The target was an immunity protein 63 domain-containing protein from the Chryseobacterium group.

Target sequence: MWYIFDNSNSIGKKGSEGGIILSDFENSNGARITIEQDGNIAPFSVTIGIYNLMFHTYFCSSQEEAISFREETIEKIDDIFNLLKVDNENRNEEWEINFNHKIEEICKN

Starting minibinder: MKDVFEKNGLEIRYSSTIEDKNGEPVYLYSLYDENGRILAYLPSYEPVTDENFDEVVEEYKEKMKLI

In silico complex, binder last:
């Protein structure tokens, strides 16, 4: 389930890319996705953290691109958490391929 | 120029180069754990080298605190 991070207390504050946080969502399974404006590198950024697993930042030039990337990535993160529900003894070679592929899809650059 | 750097069970691999909002090049690297899984995608204004490897890992650790 995705909900607003920290009851919106992060909105308007400085984020990891040095920009101002415009949107900030957290997944109950341990992930966060944050859009910043006017950061150090690009006009907009989308930072994804999957807790204890990875993080990635997507840089773009418009809010529309940032929102589009966020919406696509939310679904991919949900897929990753569904894969993580598989018990360790049932995680075969196919599971490993799917899991690594989904992680790489998030980082596609 | 070297594209892959490895130390203490971590690997940093060059991915691509982009331009920032001022036209300056930003080098994009991927950081991998000892099992070959991606941990992070790291922008850097300077190329990674064997000499600055530890500094790059430290930047990763600091960024993890902000995520």

All structures and effects on binding were predicted computationally, not measured.

## Round 1: position 45

Mutating the binder's tyrosine 45 to tryptophan was predicted to be beneficial. In this loop, tyrosine had rested against target Ile41, while the larger indole also reached Asn40. Binder Lys21 gained packing against target Ile41 and Ala42. The broader coverage may have helped in this background, and the variant became the template, the design on which further mutations were made.

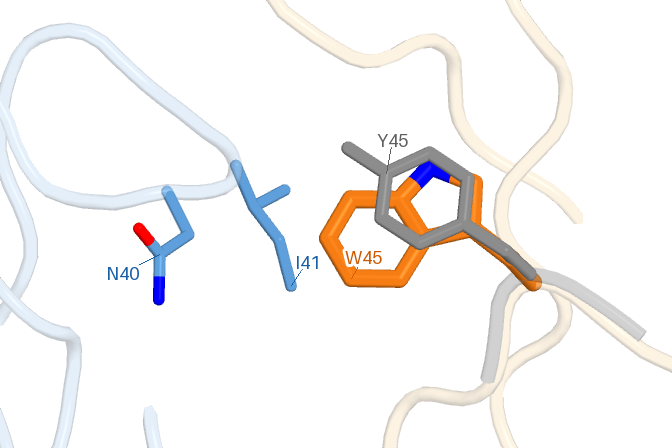
Tyrosine 45 (old side chain, gray) to tryptophan (new, orange), with target Asn40 and Ile41 (blue). In every panel, a dashed line is a polar contact in that particular model; the description keeps to bonds found in a majority of the models.

## Round 2: position 39

Changing leucine 39 to isoleucine left predicted affinity about the same, so the template kept leucine. Both residues, in the binder's fourth strand, made a backbone hydrogen bond to target Phe55. Such bonds need no particular side chain, which probably explains the tolerance.

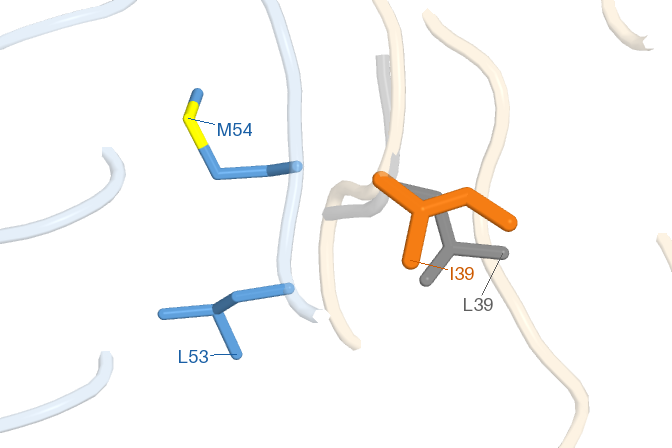
Leucine 39 to isoleucine, with target Leu53 and Met54.

## Round 3: position 41

Tyrosine 41 to glutamate was expected to reduce affinity greatly and was discarded. This fourth-strand tyrosine had paired with the backbone of target Phe55 and lain against His56 and Asn109. With glutamate, no reliable complex was predicted, suggesting that a flexible, charged group could not replace the ring's packing surface.

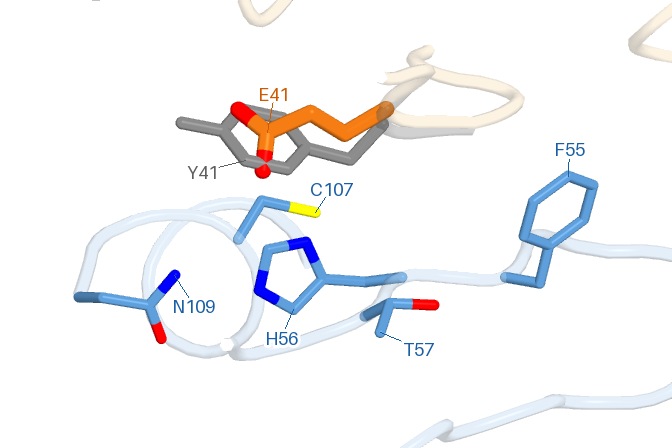
Tyrosine 41 to glutamate, with target Phe55, His56 and Asn109.

## Round 4: position 20

With aspartate 20 to glutamate, predicted affinity was lower, and aspartate stayed. The second-strand aspartate had touched target Ile41, whereas glutamate met target Lys108 in a different binding arrangement. Since charge was conserved, the extra length was the likely cause.

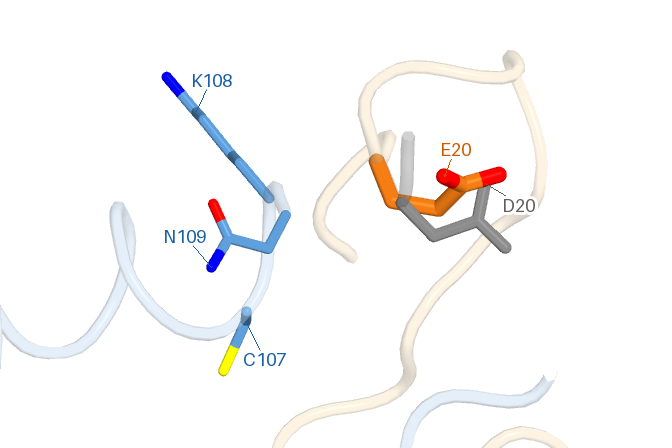
Aspartate 20 to glutamate, with target Cys107, Lys108 and Asn109, the old binder overlaid on the variant's pose.

## Round 5: position 64

Methionine 64 to glutamine was expected to enhance affinity and entered the template. Both side chains reached from the binder's helix to target Phe55, so the local contact did not explain the gain. Nearby, the backbone of binder Ile67 acquired a hydrogen bond to target Arg32, perhaps reflecting an adjustment of the chain's end.

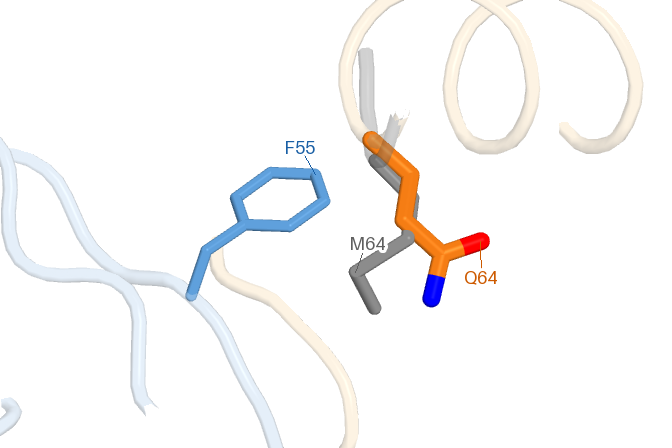
Methionine 64 to glutamine, beside target Phe55.

## Round 6: position 42

Leucine 42 to tryptophan was predicted to be strongly deleterious and was dropped. Leucine had leaned on target Phe55 from the fourth strand, but the mutant could not be placed with confidence. Several binder residues already surrounded that ring, probably leaving no room for an indole.

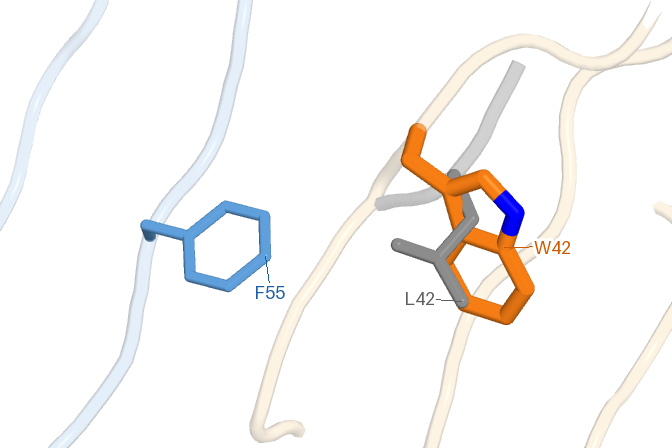
Leucine 42 to tryptophan, beside target Phe55.

## Round 7: position 67

Shortening isoleucine 67 to valine was predicted to be neutral, leaving the template unchanged. The binder's terminal residue kept its contact with target Phe55 and added Thr47, but lost its backbone hydrogen bond to Arg32. Gain and loss may have offset each other.

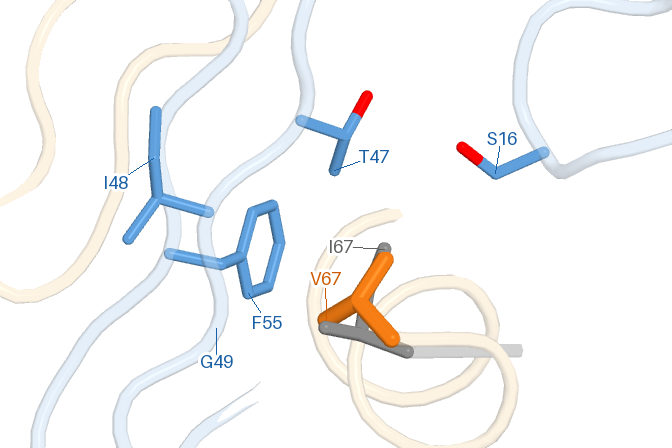
Isoleucine 67 to valine, with target Ser16, Thr47 and Phe55.

## Round 8: position 45

Reverting tryptophan 45 to tyrosine had little effect on predicted affinity, and tryptophan was retained. Tyrosine still met target Ile41 but not Asn40, and binder Lys21 lost its packing against target Ile41 and Ala42. The contacts gained in round 1 thus seemed dispensable with binder Gln64 present, and either aromatic ring served.

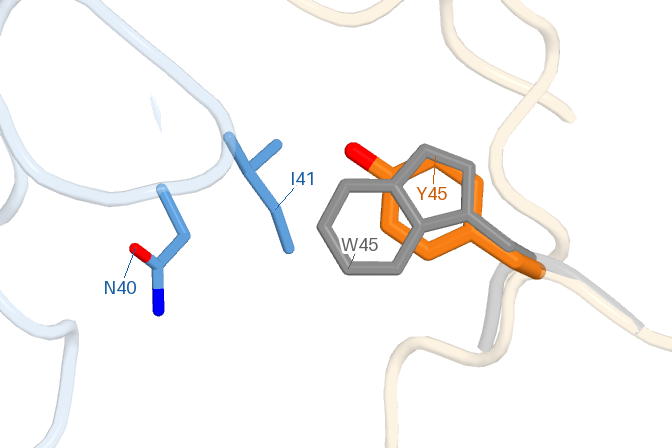
Tryptophan 45 to tyrosine, with target Asn40 and Ile41.

## Round 9: positions 18, 20, 38 and 39

This round combined isoleucine 18 to asparagine, aspartate 20 to glutamate, isoleucine 38 to threonine and leucine 39 to phenylalanine. Predicted affinity was far lower, and none was kept. The original residues had contacted target Phe59, Ile41, Cys107 and the Phe55 backbone, respectively; the variant had no dependable binding mode. Making two hydrophobic side chains polar may have hurt, and Glu20 had already been unfavorable alone, but the blame could not be apportioned.

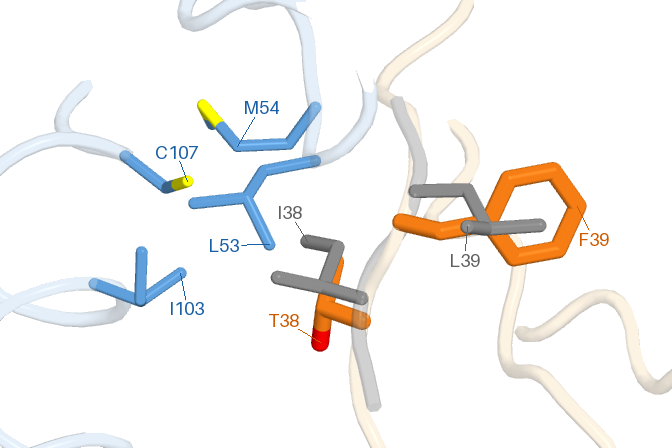
Isoleucine 38 to threonine and leucine 39 to phenylalanine, overlaid on the template's pose, with target Leu53, Met54, Ile103 and Cys107.

## Round 10: position 64

Glutamine 64 to tyrosine was expected to reduce affinity sharply, so glutamine remained. Tyrosine preserved the contact with target Phe55 and added a hydrogen bond to the Asn52 backbone, while binder Lys21 stopped packing against target Ile41. These changes hardly explained so large a loss, though a rigid ring may have fitted worse than flexible methionine or glutamine.

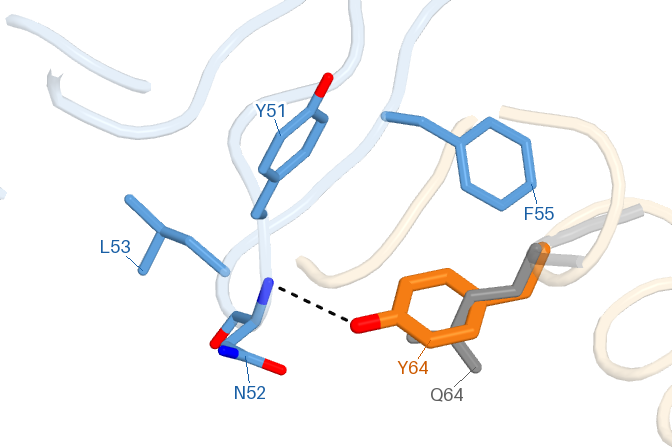
Glutamine 64 to tyrosine, with target Tyr51, Asn52, Leu53 and Phe55.

## Round 11: position 45

Tryptophan 45 to serine was predicted to be highly deleterious and was rejected. Tryptophan had covered target Asn40 and Ile41, whereas serine made no lasting contact. Binder Ile18 and Lys21 also lost their packing against target Phe59 and Ile41, respectively, and binder Ile67 its hydrogen bond to target Arg32. An aromatic ring here appeared to steady the wider interface.

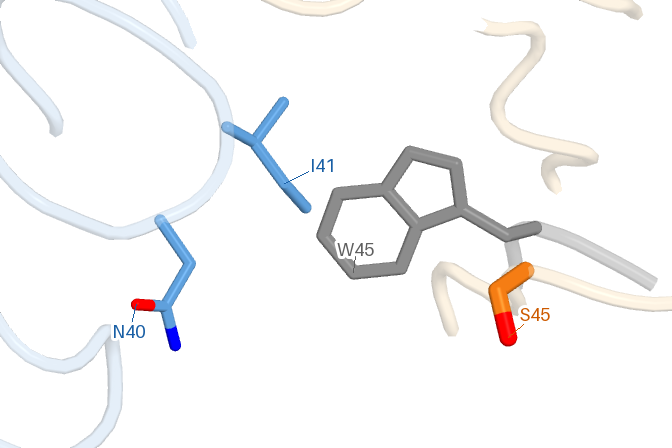
Tryptophan 45 to serine, with target Asn40 and Ile41.

## Round 12: position 28

After mutation of leucine 28 to valine, predicted affinity was higher, and this became the template. The third-strand leucine had touched target Asn109, while valine had no consistent partner. Binder Ile67 gained target Thr47, but binder Lys21, Ile38 and Tyr41 lost packing against target Ile41, Cys107 and His56, respectively. The contacts did not account for the improvement; valine's preference for strands may have contributed.

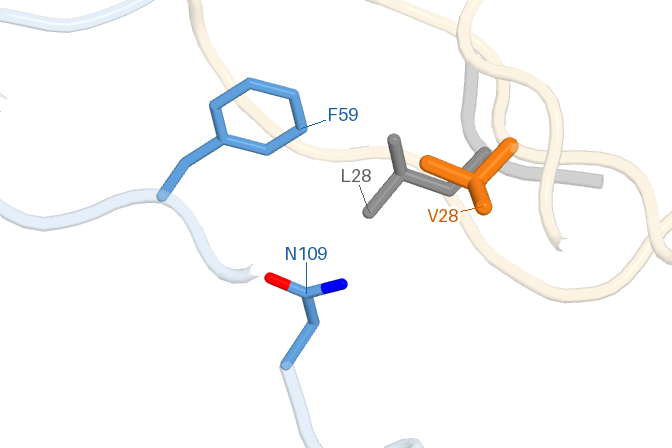
Leucine 28 to valine, with target Phe59 and Asn109.

## Round 13: position 40

Alanine 40 to valine gave a much lower predicted affinity and was set aside. Alanine had sat against target Phe55, between the two fourth-strand residues bonded to that residue's backbone. Valine yielded no credible complex, probably because its branched side chain crowded the ring and held the strands apart.

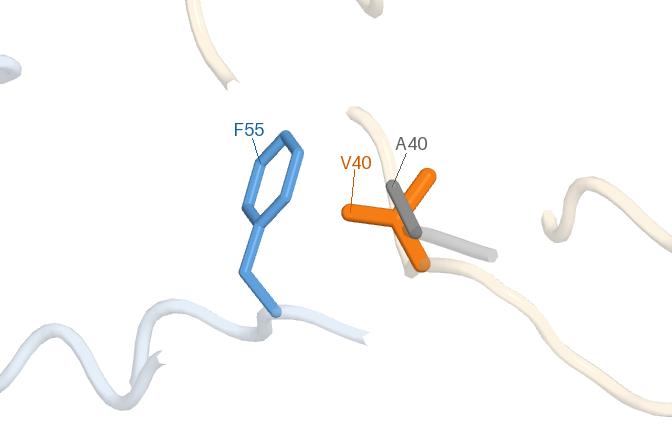
Alanine 40 to valine, beside target Phe55.

## Round 14: positions 37, 38, 42 and 45

Arginine 37 to lysine, isoleucine 38 to leucine, leucine 42 to isoleucine and tryptophan 45 to tyrosine were together expected to reduce affinity markedly. The template stood. Binder Arg37, in a loop, had formed a salt bridge with target Glu96 and lain against Phe99; lysine instead touched target Leu53. Binder Leu38 settled against target Ile103 and Cys107, where isoleucine had only grazed the surface, but Ile42 lost target Phe55 and Tyr45 lost target Asn40.

Binder Tyr41 regained target His56 but lost its backbone bond to Phe55. Binder Lys63 added a hydrogen bond to target Thr57, and binder Ile67 left target Thr47. The lost salt bridge and strand bond plausibly outweighed the gains, although no single mutation could be blamed.

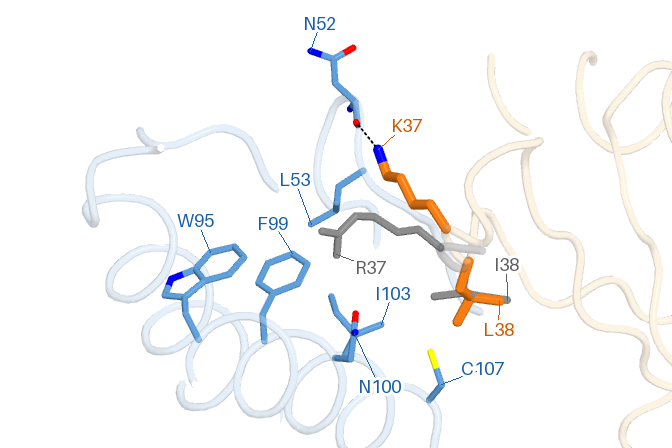
Arginine 37 to lysine and isoleucine 38 to leucine, with target Leu53, Phe99, Ile103 and Cys107.

## Round 15: positions 10, 31, 44 and 67

Leucine 10 to tyrosine, leucine 31 to isoleucine, serine 44 to arginine and isoleucine 67 to valine were jointly predicted to be beneficial, and all joined the template. The first three, in strands, had no persistent target contact before or after. Binder Val67 kept target Thr47 and Phe55 but lost the bond to Arg32, while binder Tyr41 recovered target His56. Val67 alone had been neutral in an earlier template, so effects within the binder's fold were possible, but the cause remained unresolved.

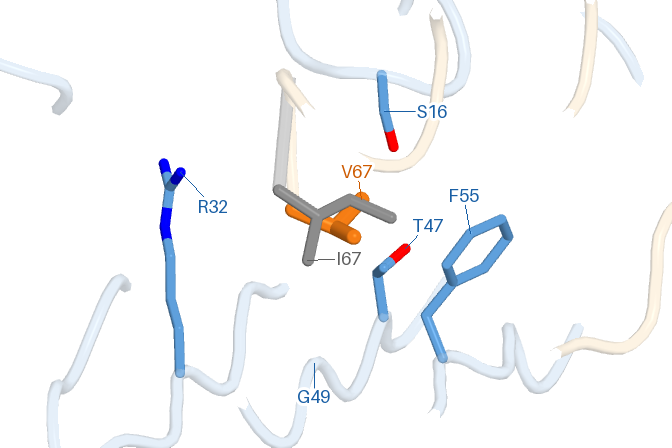
Isoleucine 67 to valine, with target Arg32, Thr47 and Phe55.

## Round 16: position 63

Lysine 63 to asparagine was predicted to be severely deleterious and was not adopted. From the helix, lysine had formed a salt bridge with target Glu17 and rested against Phe55. The mutant's placement was uncertain, presumably because short, neutral asparagine could fill neither role.

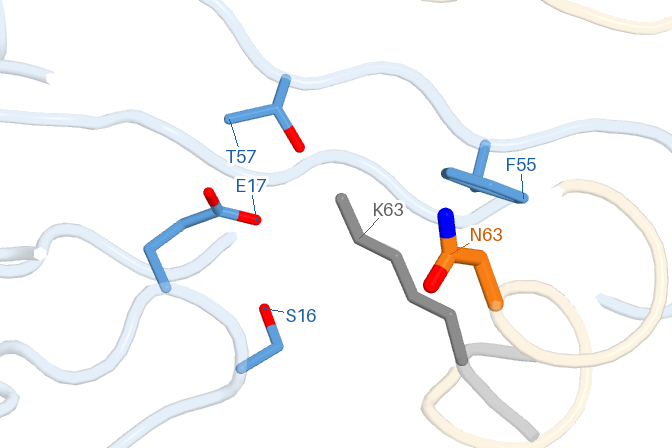
Lysine 63 to asparagine, with target Ser16, Glu17, Phe55 and Thr57.

## What the predictions favored

The best design came from round 15, with far higher predicted affinity than the start and a confidently modelled interface. It carried Tyr10, Val28, Ile31, Arg44, Trp45, Gln64 and Val67.

Final sequence: MKDVFEKNGYEIRYSSTIEDKNGEPVYVYSIYDENGRILAYLPRWEPVTDENFDEVVEEYKEKQKLV

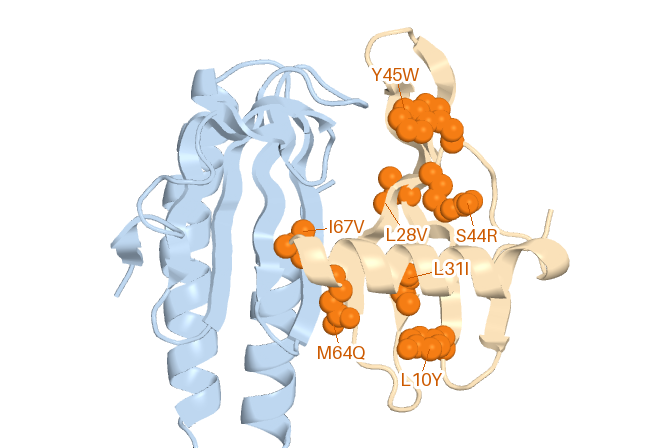
The final complex, with the target pale blue, the binder pale orange and side chains that differ from the start as orange spheres.

The predictions favored a binder built around target Phe55. Binder positions 39 and 41 paired with its backbone, with leucine or isoleucine at 39 and tyrosine at 41. Its ring was enclosed by the binder's small Ala40, aromatic Tyr60, flexible Lys63 and Gln64, and isoleucine or valine at 67. Farther out, the models favored an aromatic residue at 45 and aspartate at 20 against target Ile41, and retained binder Ile18 and Pro43 against target Phe59. Long, positive side chains, binder Arg37 and Lys63, matched target Glu96 and Glu17.

The predictions argued against added bulk at binder positions 40, 42 and 64, glutamate at 20 or 41, and short polar replacements at 45 or 63.